# A minibinder at the helical face of a hydrogenase maturation protease

One tyrosine stood out at this site, the only side chain there to combine an aromatic ring with a hydrogen-bonding hydroxyl. It belonged to the target, a hydrogenase maturation protease from Actinomycetota, and lay on a mostly nonpolar helical surface bordered by loops. The binder was a 71-residue miniprotein. All structures and binding effects described here were computed estimates, and only experiments could confirm them.

Target sequence: MANALIICIGNVARGDDGVAHAVGSRLSATTMDGVVVLSAVDLDVAMAFDVAHADLFVVVDAQRRTEPPVVIEPIPIGSSGRATGHGMDAPTLLALASSLYDRAPSRALIVSVAAPVMGHGVGLSPVAEAACEEATSVVIDVIAAEPHA

Starting binder: MRYEGMTYEEFVAEAERELAGGVVYPPEEFKELAQLFAEYISETEDERRFKKLLSLLRELLDKKRERAARQ

Structure prediction before any mutation:
């Protein structure tokens, strides 16, 4: 049975940086068998077990831009072990999960969402609201395209 | 933080002490420990050290998951 893990990253107290959490809320309101939606401020190595055991792994993240509203990309291979910045990034988490549990999802994607206005409390700009609607639809389509999804 | 500046040997000893004692790291300390594991794993060229670090990390993660499941 295929399953999907959707991790929505951001800080709802930082304006449009909460857009991925809004996507997560919309996904959770849509009943989808075999789909787990998590919302967090950042990626965490404790997620490695869940990542390794998912068939589809999607990270939804805010990007400071006005356009395009949504970009979907595969999670890069070969970035494992390069913790050059602060915090855990998706390529590192995916590589670490694979090393720890000898399993990997068949597809791993980053869905970035337009988030032009950050740092001003709770609430999404009109651009981020529209992007959230489109991102929710994109993620639902990705999930539906999985075998047995 | 208590884990910054530690050598490989000191870090392994600290992790093994935690595993032996069953002490649960607070969430923020666990995230810092996990980041240090990722850094050590990315930097090691020694196969034995690499395998040791992965084994310790897996054990710590398994303990955390087991405690969360027993609420």
């Amino acid at each position: 049975m295929a399953n999907a893990l959707i991790i929505c990253i951001g800080n709802v107290a930082r304006g449009d940086d909460g857009v991925a959490h809004a996507v997560g809320s919309r996904l959770s309101a849509t009943t989808m068998d075999g789909v787990v939606v998590l919302s967090a401020v950042d990626l965490d190595v404790a997620m490695a077990f869940d990542v390794a055991h998912a068939d589809l792994f999607v990270v939804v993240d805010a990007q400071r831009r006005t356009e395009p509203p949504v970009v979907i990309e595969p999670i890069p291979i070969g970035s494992s072990g390069r913790a050059t910045g602060h915090g855990m990034d998706a390529p590192t988490l995916l590589a670490l999960a694979s090393s720890l549990y000898d399993r990997a999802p068949s597809r791993a994607l980053i869905v970035s969402v337009a988030a032009p206005v950050m740092g001003h409390g709770v609430g999404l700009s009109p651009v981020a609201e529209a992007a959230c609607e489109e991102a929710t639809s994109v993620v639902i389509d990705v999930i539906a395209a999985e075998p047995h999804a | 933080m208590r884990y910054e500046g530690m050598t490989y040997e000191e870090f392994v000893a600290e992790a093994e002490r935690e595993l032996a004692g069953g002490v649960v790291y607070p969430p923020e300390e666990f995230k810092e420990l996990a980041q240090l594991f990722a850094e050590y794993i990315s930097e090691t060229e020694d196969e034995r050290r690499f395998k040791k670090l992965l084994s310790l990390l897996r054990e710590l993660l398994d303990k955390k998951r087991e405690r969360a499941a027993r609420q």

The tyrosine was target Tyr101. In the starting model, the binder's helix 3 laid Leu54 against target Ser99 and Leu100, Leu57 against target Leu96 and Leu100, and Arg58 against target Leu100 and Tyr101. Further along, binder Leu61 met target Val45 and Ala46, and binder Arg65 met target Phe49. On helix 2, binder Lys31 formed a salt bridge with target Asp42 and touched target Asp44, while binder Ala34 and Ser42 reached target Val45 and Gly81, respectively.

A script chose the mutations, all in the binder. Each candidate was made from the current lead and compared with it, beginning with the starting design.

## Helix 3 and the target's leucines

The first candidate carried p.Leu57Ala + p.Lys64Trp, and the predicted consequence for complex formation was a loss. Leu57 had rested on target Leu96 and Leu100, while Lys64 had only grazed target Ala46. The candidate could not be placed reliably, so its contacts were unknown. Alanine would remove much of a nonpolar contact and tryptophan would add bulk near the edge, but their effects could not be separated.

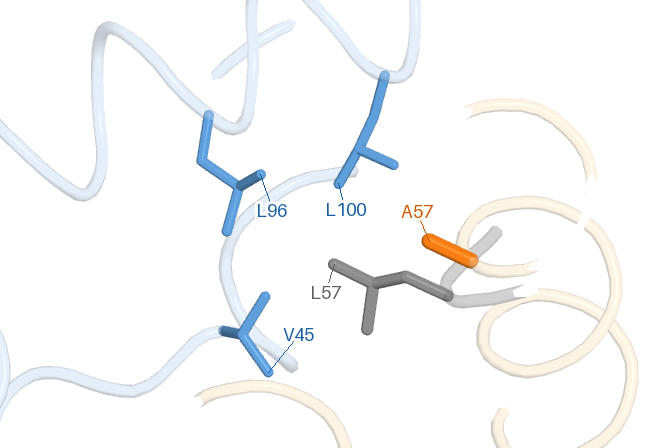
The binder's p.Leu57Ala near target Val45, Leu96 and Leu100, with the old side chain gray, the new one orange and target residues blue. Here and below, any dashes link polar atoms that lie close in one sampled model; some don't hold up in repeat predictions, and the text doesn't count them.

The mutation p.Leu57Phe probably left the binder holding the target far less tightly. Again no trustworthy complex emerged. Phenylalanine is hydrophobic like leucine, so the likely difficulty was shape: a broad, rigid ring may not have fitted where a branched chain had met target Leu96 and Leu100. The starting design remained the current lead.

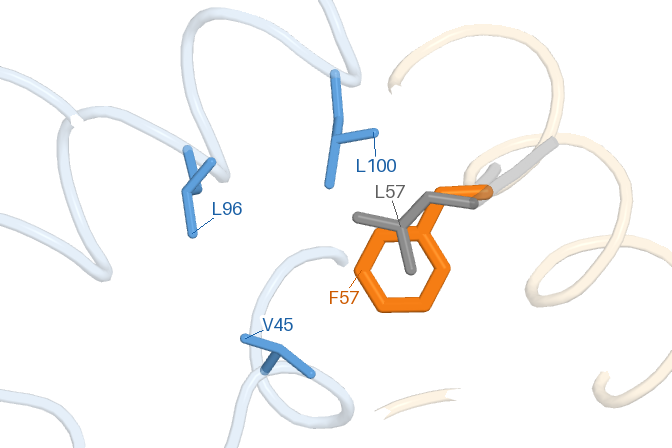
The binder's p.Leu57Phe beside target Val45, Leu96 and Leu100.

## Helix 2 and the target's loops

With p.Gln35Asn + p.Ser42Thr, modelled binding rose. Gln35 had brushed target Gly87 and Met88, whereas the shorter Asn35 hydrogen-bonded to the backbone of target Val45. At binder position 42, a backbone hydrogen bond moved from target Gly81 to Ala83. Binder Ala38 and Leu57 also gained contact with target Val45 as Leu61 lost it, and binder Ile41 reached target Leu96. This suggested a resettling of the interface, attributable to neither mutation alone. Both were carried forward.

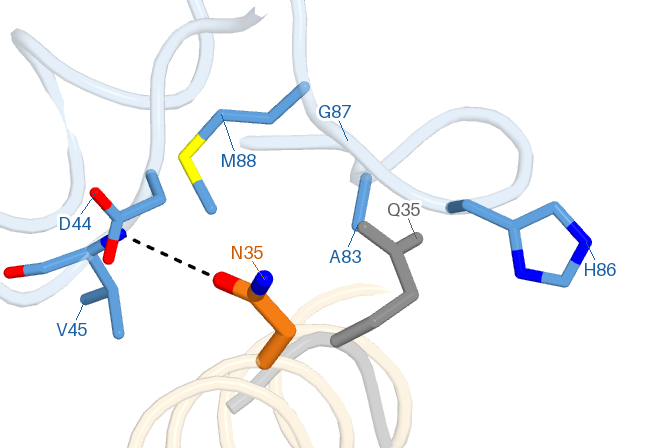
The binder's p.Gln35Asn among target Asp44, Val45, Gly87 and Met88.

As for p.Phe30Glu, predicted binding improved greatly, and this candidate became the current lead. Phe30 had only skimmed target Ala46, and Glu30 made no lasting contact. Binder Lys64 now lay against target Ala46, but Asn35 lost its new hydrogen bond, and binder Lys31 and Ala38 loosened from target Asp44 and Val45. These contacts did not explain the gain. Perhaps a water-loving, helix-friendly glutamate suited this position better than a little-used aromatic ring.

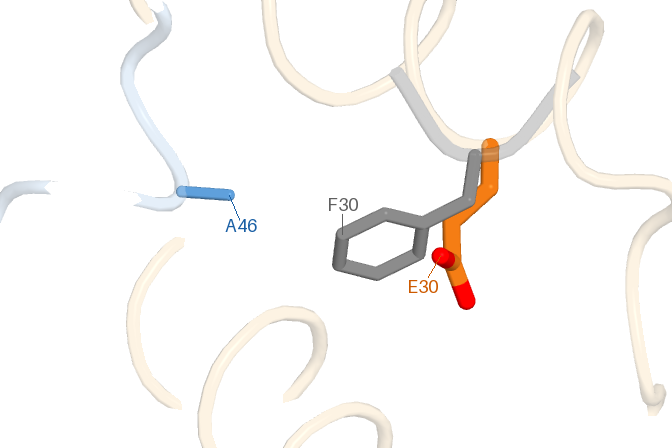
The binder's p.Phe30Glu near target Ala46.

## Across the two binding helices

Next came p.Ala38Lys + p.Leu61Phe, with a large computed loss in complex formation. Ala38 had lightly touched target Val45, Met88 and Leu96, and Lys38 leaned on Val45. Phe61 met target Val45 and Ala46, as Leu61 did in the current lead, but binder Lys64 lost target Ala46. Either a charge in nonpolar surroundings or an oversized ring could have been responsible.

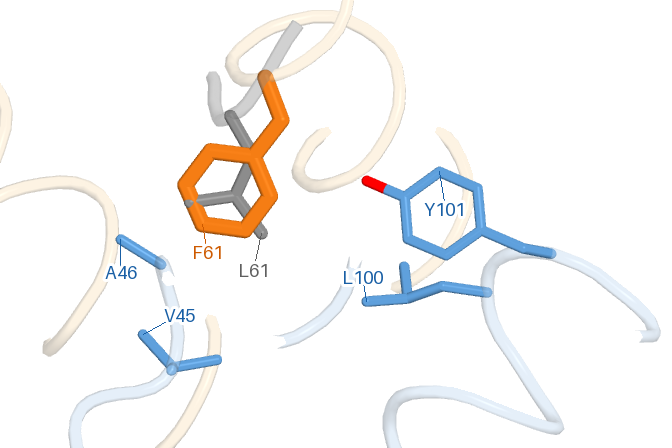
The binder's p.Leu61Phe with target Val45, Ala46, Leu100 and Tyr101.

The candidate with p.Thr42Ile was expected to bind about as tightly as the current lead. By now Thr42 only brushed target Gly81, Ala83 and Thr92. Isoleucine made firmer contact with target Arg82 and Thr92, but nonpolar contact at this rim apparently earned little, and threonine stayed.

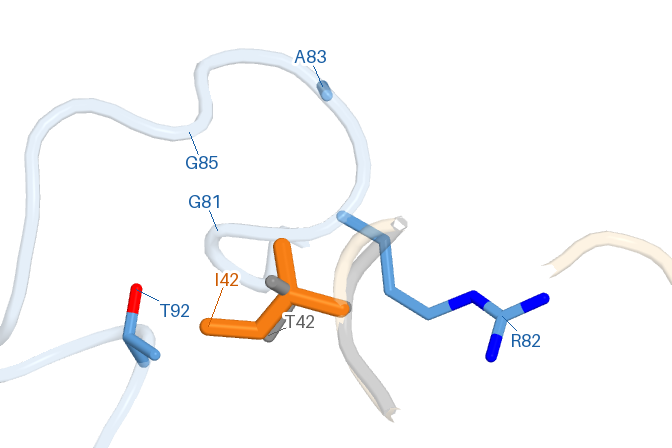
The binder's p.Thr42Ile near target Gly81, Arg82, Ala83 and Thr92.

When p.Leu54Met + p.Asp62Asn was tried, binding dropped sharply in the model. Met54 kept leucine's partners, target Ser99 and Leu100. Asp62 had grazed target Tyr101, Asn62 had no persistent partner, and binder Arg58 lost its contact with that tyrosine. Removing the negative charge one turn from Arg58 may have freed the arginine to move, or methionine may have fitted less well than leucine.

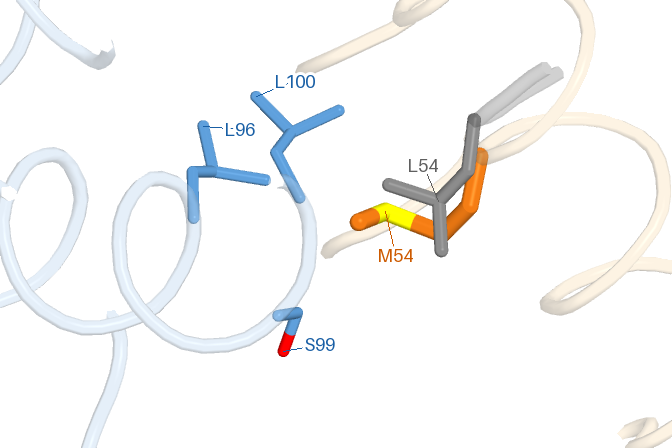
The binder's p.Leu54Met against target Leu96, Ser99 and Leu100.

For p.Leu36Ala, predicted binding suffered badly. Neither side chain had a regular partner on the target. Binder Ile41 lost target Leu96, although the contacts of binder Lys31, Asn35 and Ala38 that had faded with Glu30 all returned. Leu36 may have supported the binder's own fold, so that trimming it shifted helix 2. Restored contacts were evidently no guarantee of a better design.

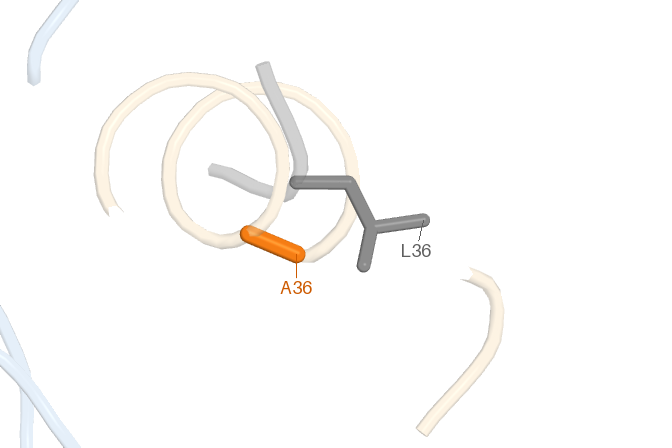
The binder's p.Leu36Ala, with no target residue close enough to be drawn.

The pair p.Ala34Ser + p.Leu61Tyr brought a large predicted loss in complex formation. Ser34 grazed target Val45 much as alanine had. Tyr61 retained target Val45 and Ala46 and added a hydrogen bond to the Ala46 backbone, while binder Lys64 lost its contact there. Phe61 had been accompanied by the same loss, hinting that a ring at position 61 crowded the lysine, though neither ring was tested alone.

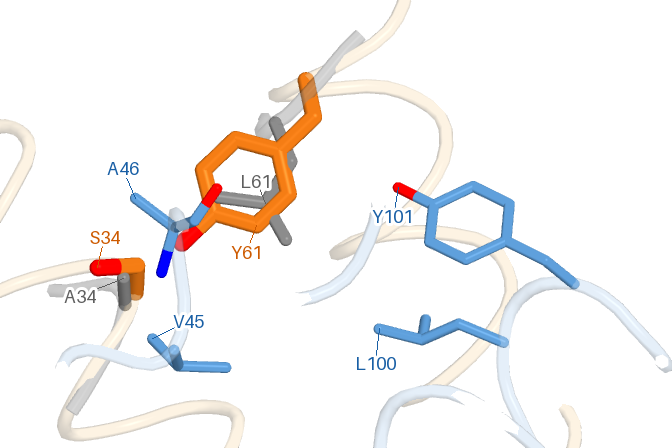
The binder's p.Ala34Ser + p.Leu61Tyr with target Val45, Ala46, Leu100 and Tyr101.

## The helix 2 face around target Met88 and Thr92

In all likelihood, p.Asn35Met left binding about where it was. Asn35 had kept only a light touch on target Val45, whereas methionine spread across target Asp44, Val45, Gly87 and Met88. Binder Ala38 regained target Val45, and binder Glu39 formed a salt bridge with target Arg82 and touched Ala83. However, binder Lys64 lost target Ala46. Gains on one helix may have been offset on the other, and asparagine was retained.

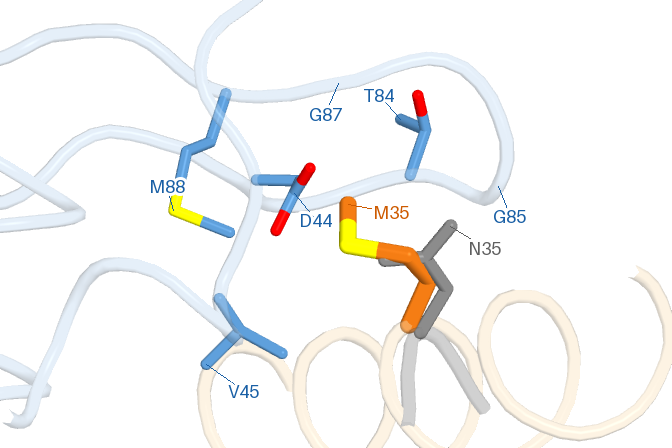
The binder's p.Asn35Met among target Asp44, Val45, Gly87 and Met88.

With p.Thr42Met, modelled binding held steady. Methionine settled against target Thr92, replacing threonine's faint contacts with target Gly81, Ala83 and Thr92. Threonine, isoleucine and methionine had now fared alike, suggesting a tolerant position with no pocket worth filling. The current lead was unchanged.

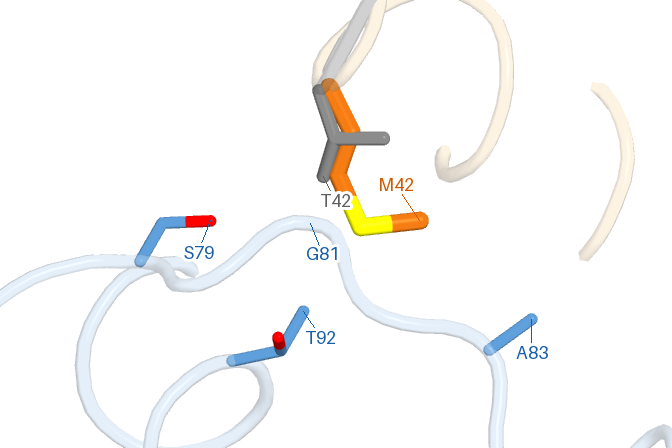
The binder's p.Thr42Met near target Gly81, Ala83 and Thr92.

In the case of p.Ala38Val, predicted binding improved. Alanine had hardly reached target Val45, Met88 and Leu96, but valine sat firmly against all of them. Its two additional methyl groups plausibly filled a small hydrophobic gap, without the length or charge of the lysine tried earlier. This candidate became the current lead.

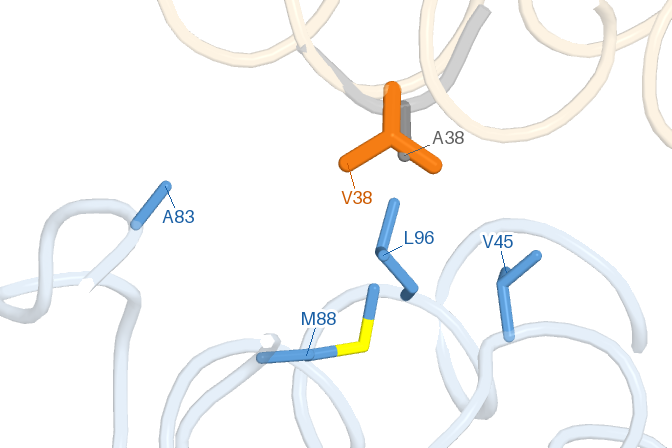
The binder's p.Ala38Val among target Val45, Met88 and Leu96.

## The nonpolar patch and its borders

The combination p.Leu57Gln + p.Leu61Phe produced a large computed loss in complex formation. In the current lead, Leu57 bridged target Val45 and Leu100, and Leu61 covered target Val45 and Ala46. The candidate had no dependable placement. Burying a polar amide among nonpolar groups is usually costly, but Phe61 had also appeared in an earlier losing pair, so glutamine could not be singled out.

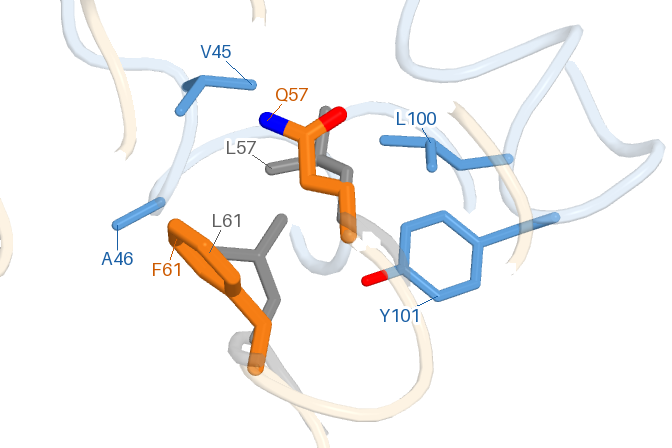
The binder's p.Leu57Gln + p.Leu61Phe, laid onto the earlier design's pose, with target Val45, Ala46, Leu100 and Tyr101.

Probably, p.Ile41Trp left the binder holding the target less tightly. Isoleucine had rested on target Leu96, and tryptophan extended to target Ala95 as well. Binder Ala34 gained target Val45 and binder Leu57 gained target Leu96, but binder Val38 lost Leu96. The large indole may have disturbed the valine's close fit.

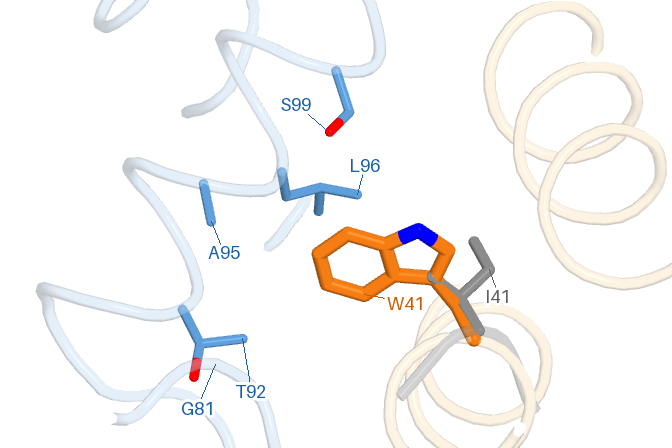
The binder's p.Ile41Trp near target Thr92, Ala95, Leu96 and Ser99.

When p.Lys31Gln was tried, binding stayed level in the model. Lys31 had been only loosely touching target Asp44, and glutamine hydrogen-bonded to it. Meanwhile binder Arg65 lost the hydrogen bond it made to target Tyr101 in the current lead. Hydrogen bonds at an edge compete with water and often yield little, which may explain the even result. Lysine stayed.

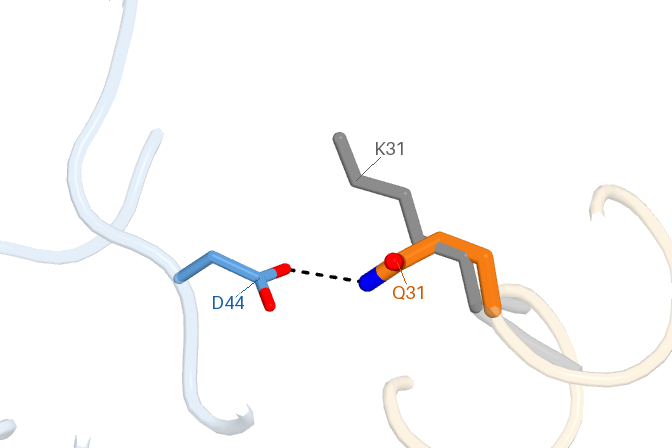
The binder's p.Lys31Gln beside target Asp44.

As for p.Lys64Leu, predicted binding suffered. Lysine had lain against target Ala46, but leucine made no sustained contact, and binder Arg65 again lost its hydrogen bond to target Tyr101. Lysine can offer a flexible hydrocarbon stem while keeping its charge in water, a combination that neither leucine nor the earlier tryptophan could supply.

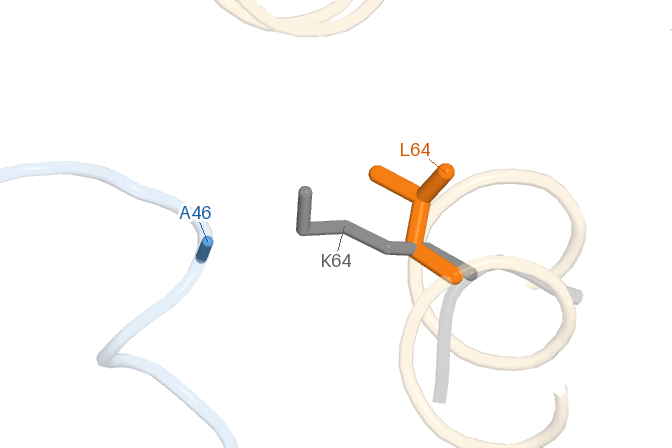
The binder's p.Lys64Leu near target Ala46.

## Helix 3 from target Ser99 to Phe49

For p.Leu54Phe, the predicted effect on complex formation was a large loss. The ring kept leucine's contacts with target Ser99 and Leu100 and added target Leu96, so the contacts alone did not account for the result. Together with the losing pair that contained Met54, it suggested that this position depended on leucine's particular shape more than on general hydrophobicity.

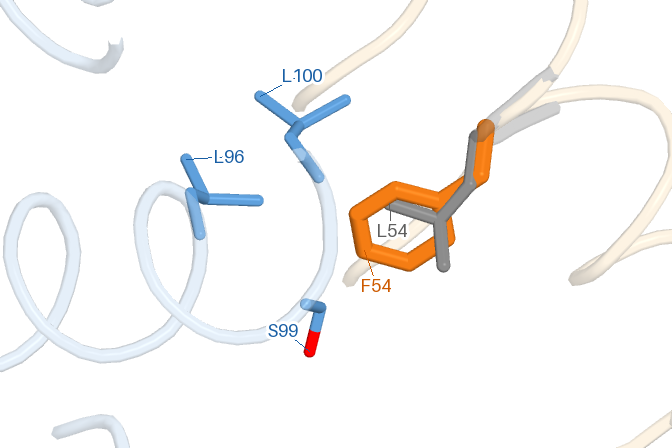
The binder's p.Leu54Phe against target Leu96, Ser99 and Leu100.

The mutation p.Leu57Tyr was expected to leave the binder far less tightly bound. Leucine had sat between target Val45 and Leu100, and with tyrosine the complex could not be modelled with confidence. As with phenylalanine, the ring was probably too bulky, and here a hydroxyl also had to be accommodated in nonpolar surroundings.

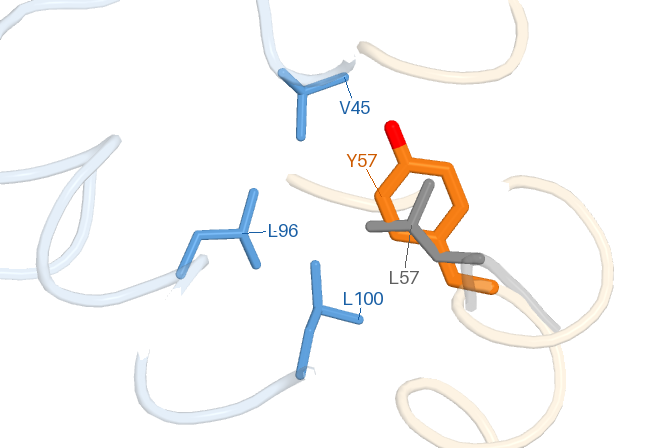
The binder's p.Leu57Tyr beside target Val45, Leu96 and Leu100.

With p.Lys31Pro + p.Arg65Ile, modelled binding fell steeply. Pro31 gave up lysine's faint contact with target Asp44. Ile65 still touched target Phe49 but could not hydrogen-bond to target Tyr101. Binder Leu61 lost target Val45, while binder Thr42 and Phe50 gained target Ala83 and Arg82, respectively. The level result with Gln31 suggested that losing the lysine or the Tyr101 bond need not be so costly. Proline may have distorted helix 2, though the mutations were not tested separately.

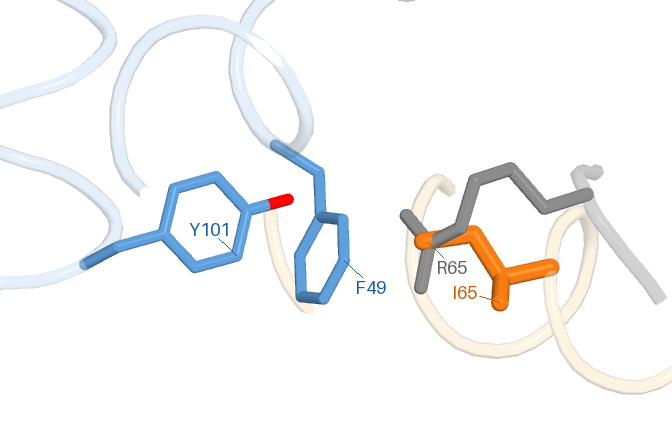
The binder's p.Arg65Ile near target Phe49 and Tyr101.

## The interface as a whole

The best design overall carried p.Phe30Glu + p.Gln35Asn + p.Ala38Val + p.Ser42Thr. It was predicted to bind far better than the starting design, and its interface was modelled with confidence.

Final binder: MRYEGMTYEEFVAEAERELAGGVVYPPEEEKELANLFVEYITETEDERRFKKLLSLLRELLDKKRERAARQ

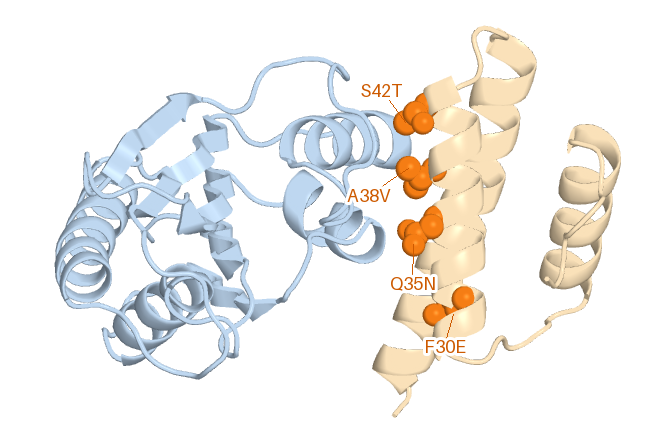
The whole final complex, with the target pale blue, the binder pale orange and side chains differing from the start as orange spheres.

The predictions favored compact, branched, nonpolar side chains across the center of this site. On helix 3, Leu54 covered target Ser99 and Leu100, Leu57 joined target Val45 and Leu100, and Leu61 covered target Val45 and Ala46. On helix 2, Val38 fitted among target Val45, Met88 and Leu96, with binder Ile41 also against Leu96.

At the border, the favored design kept long, charged side chains. Binder Arg58 lay against target Tyr101 and hydrogen-bonded to the backbone of target Leu100. Binder Lys64 rested on target Ala46, and binder Arg65 touched target Phe49 while hydrogen-bonding to Tyr101. Away from direct contact, the models preferred glutamate to phenylalanine at binder position 30 and leucine to alanine at 36. Binder positions 31, 35 and 42 tolerated some substitutions, but added contacts there brought no clear predicted gain on their own.

Above all, the predictions argued against aromatic rings at binder positions 41, 54 and 57, and against exchanging Lys64 for leucine. On the weaker evidence of paired mutations, they also discouraged rings at 61, lysine at 38, alanine or glutamine at 57, and proline at 31.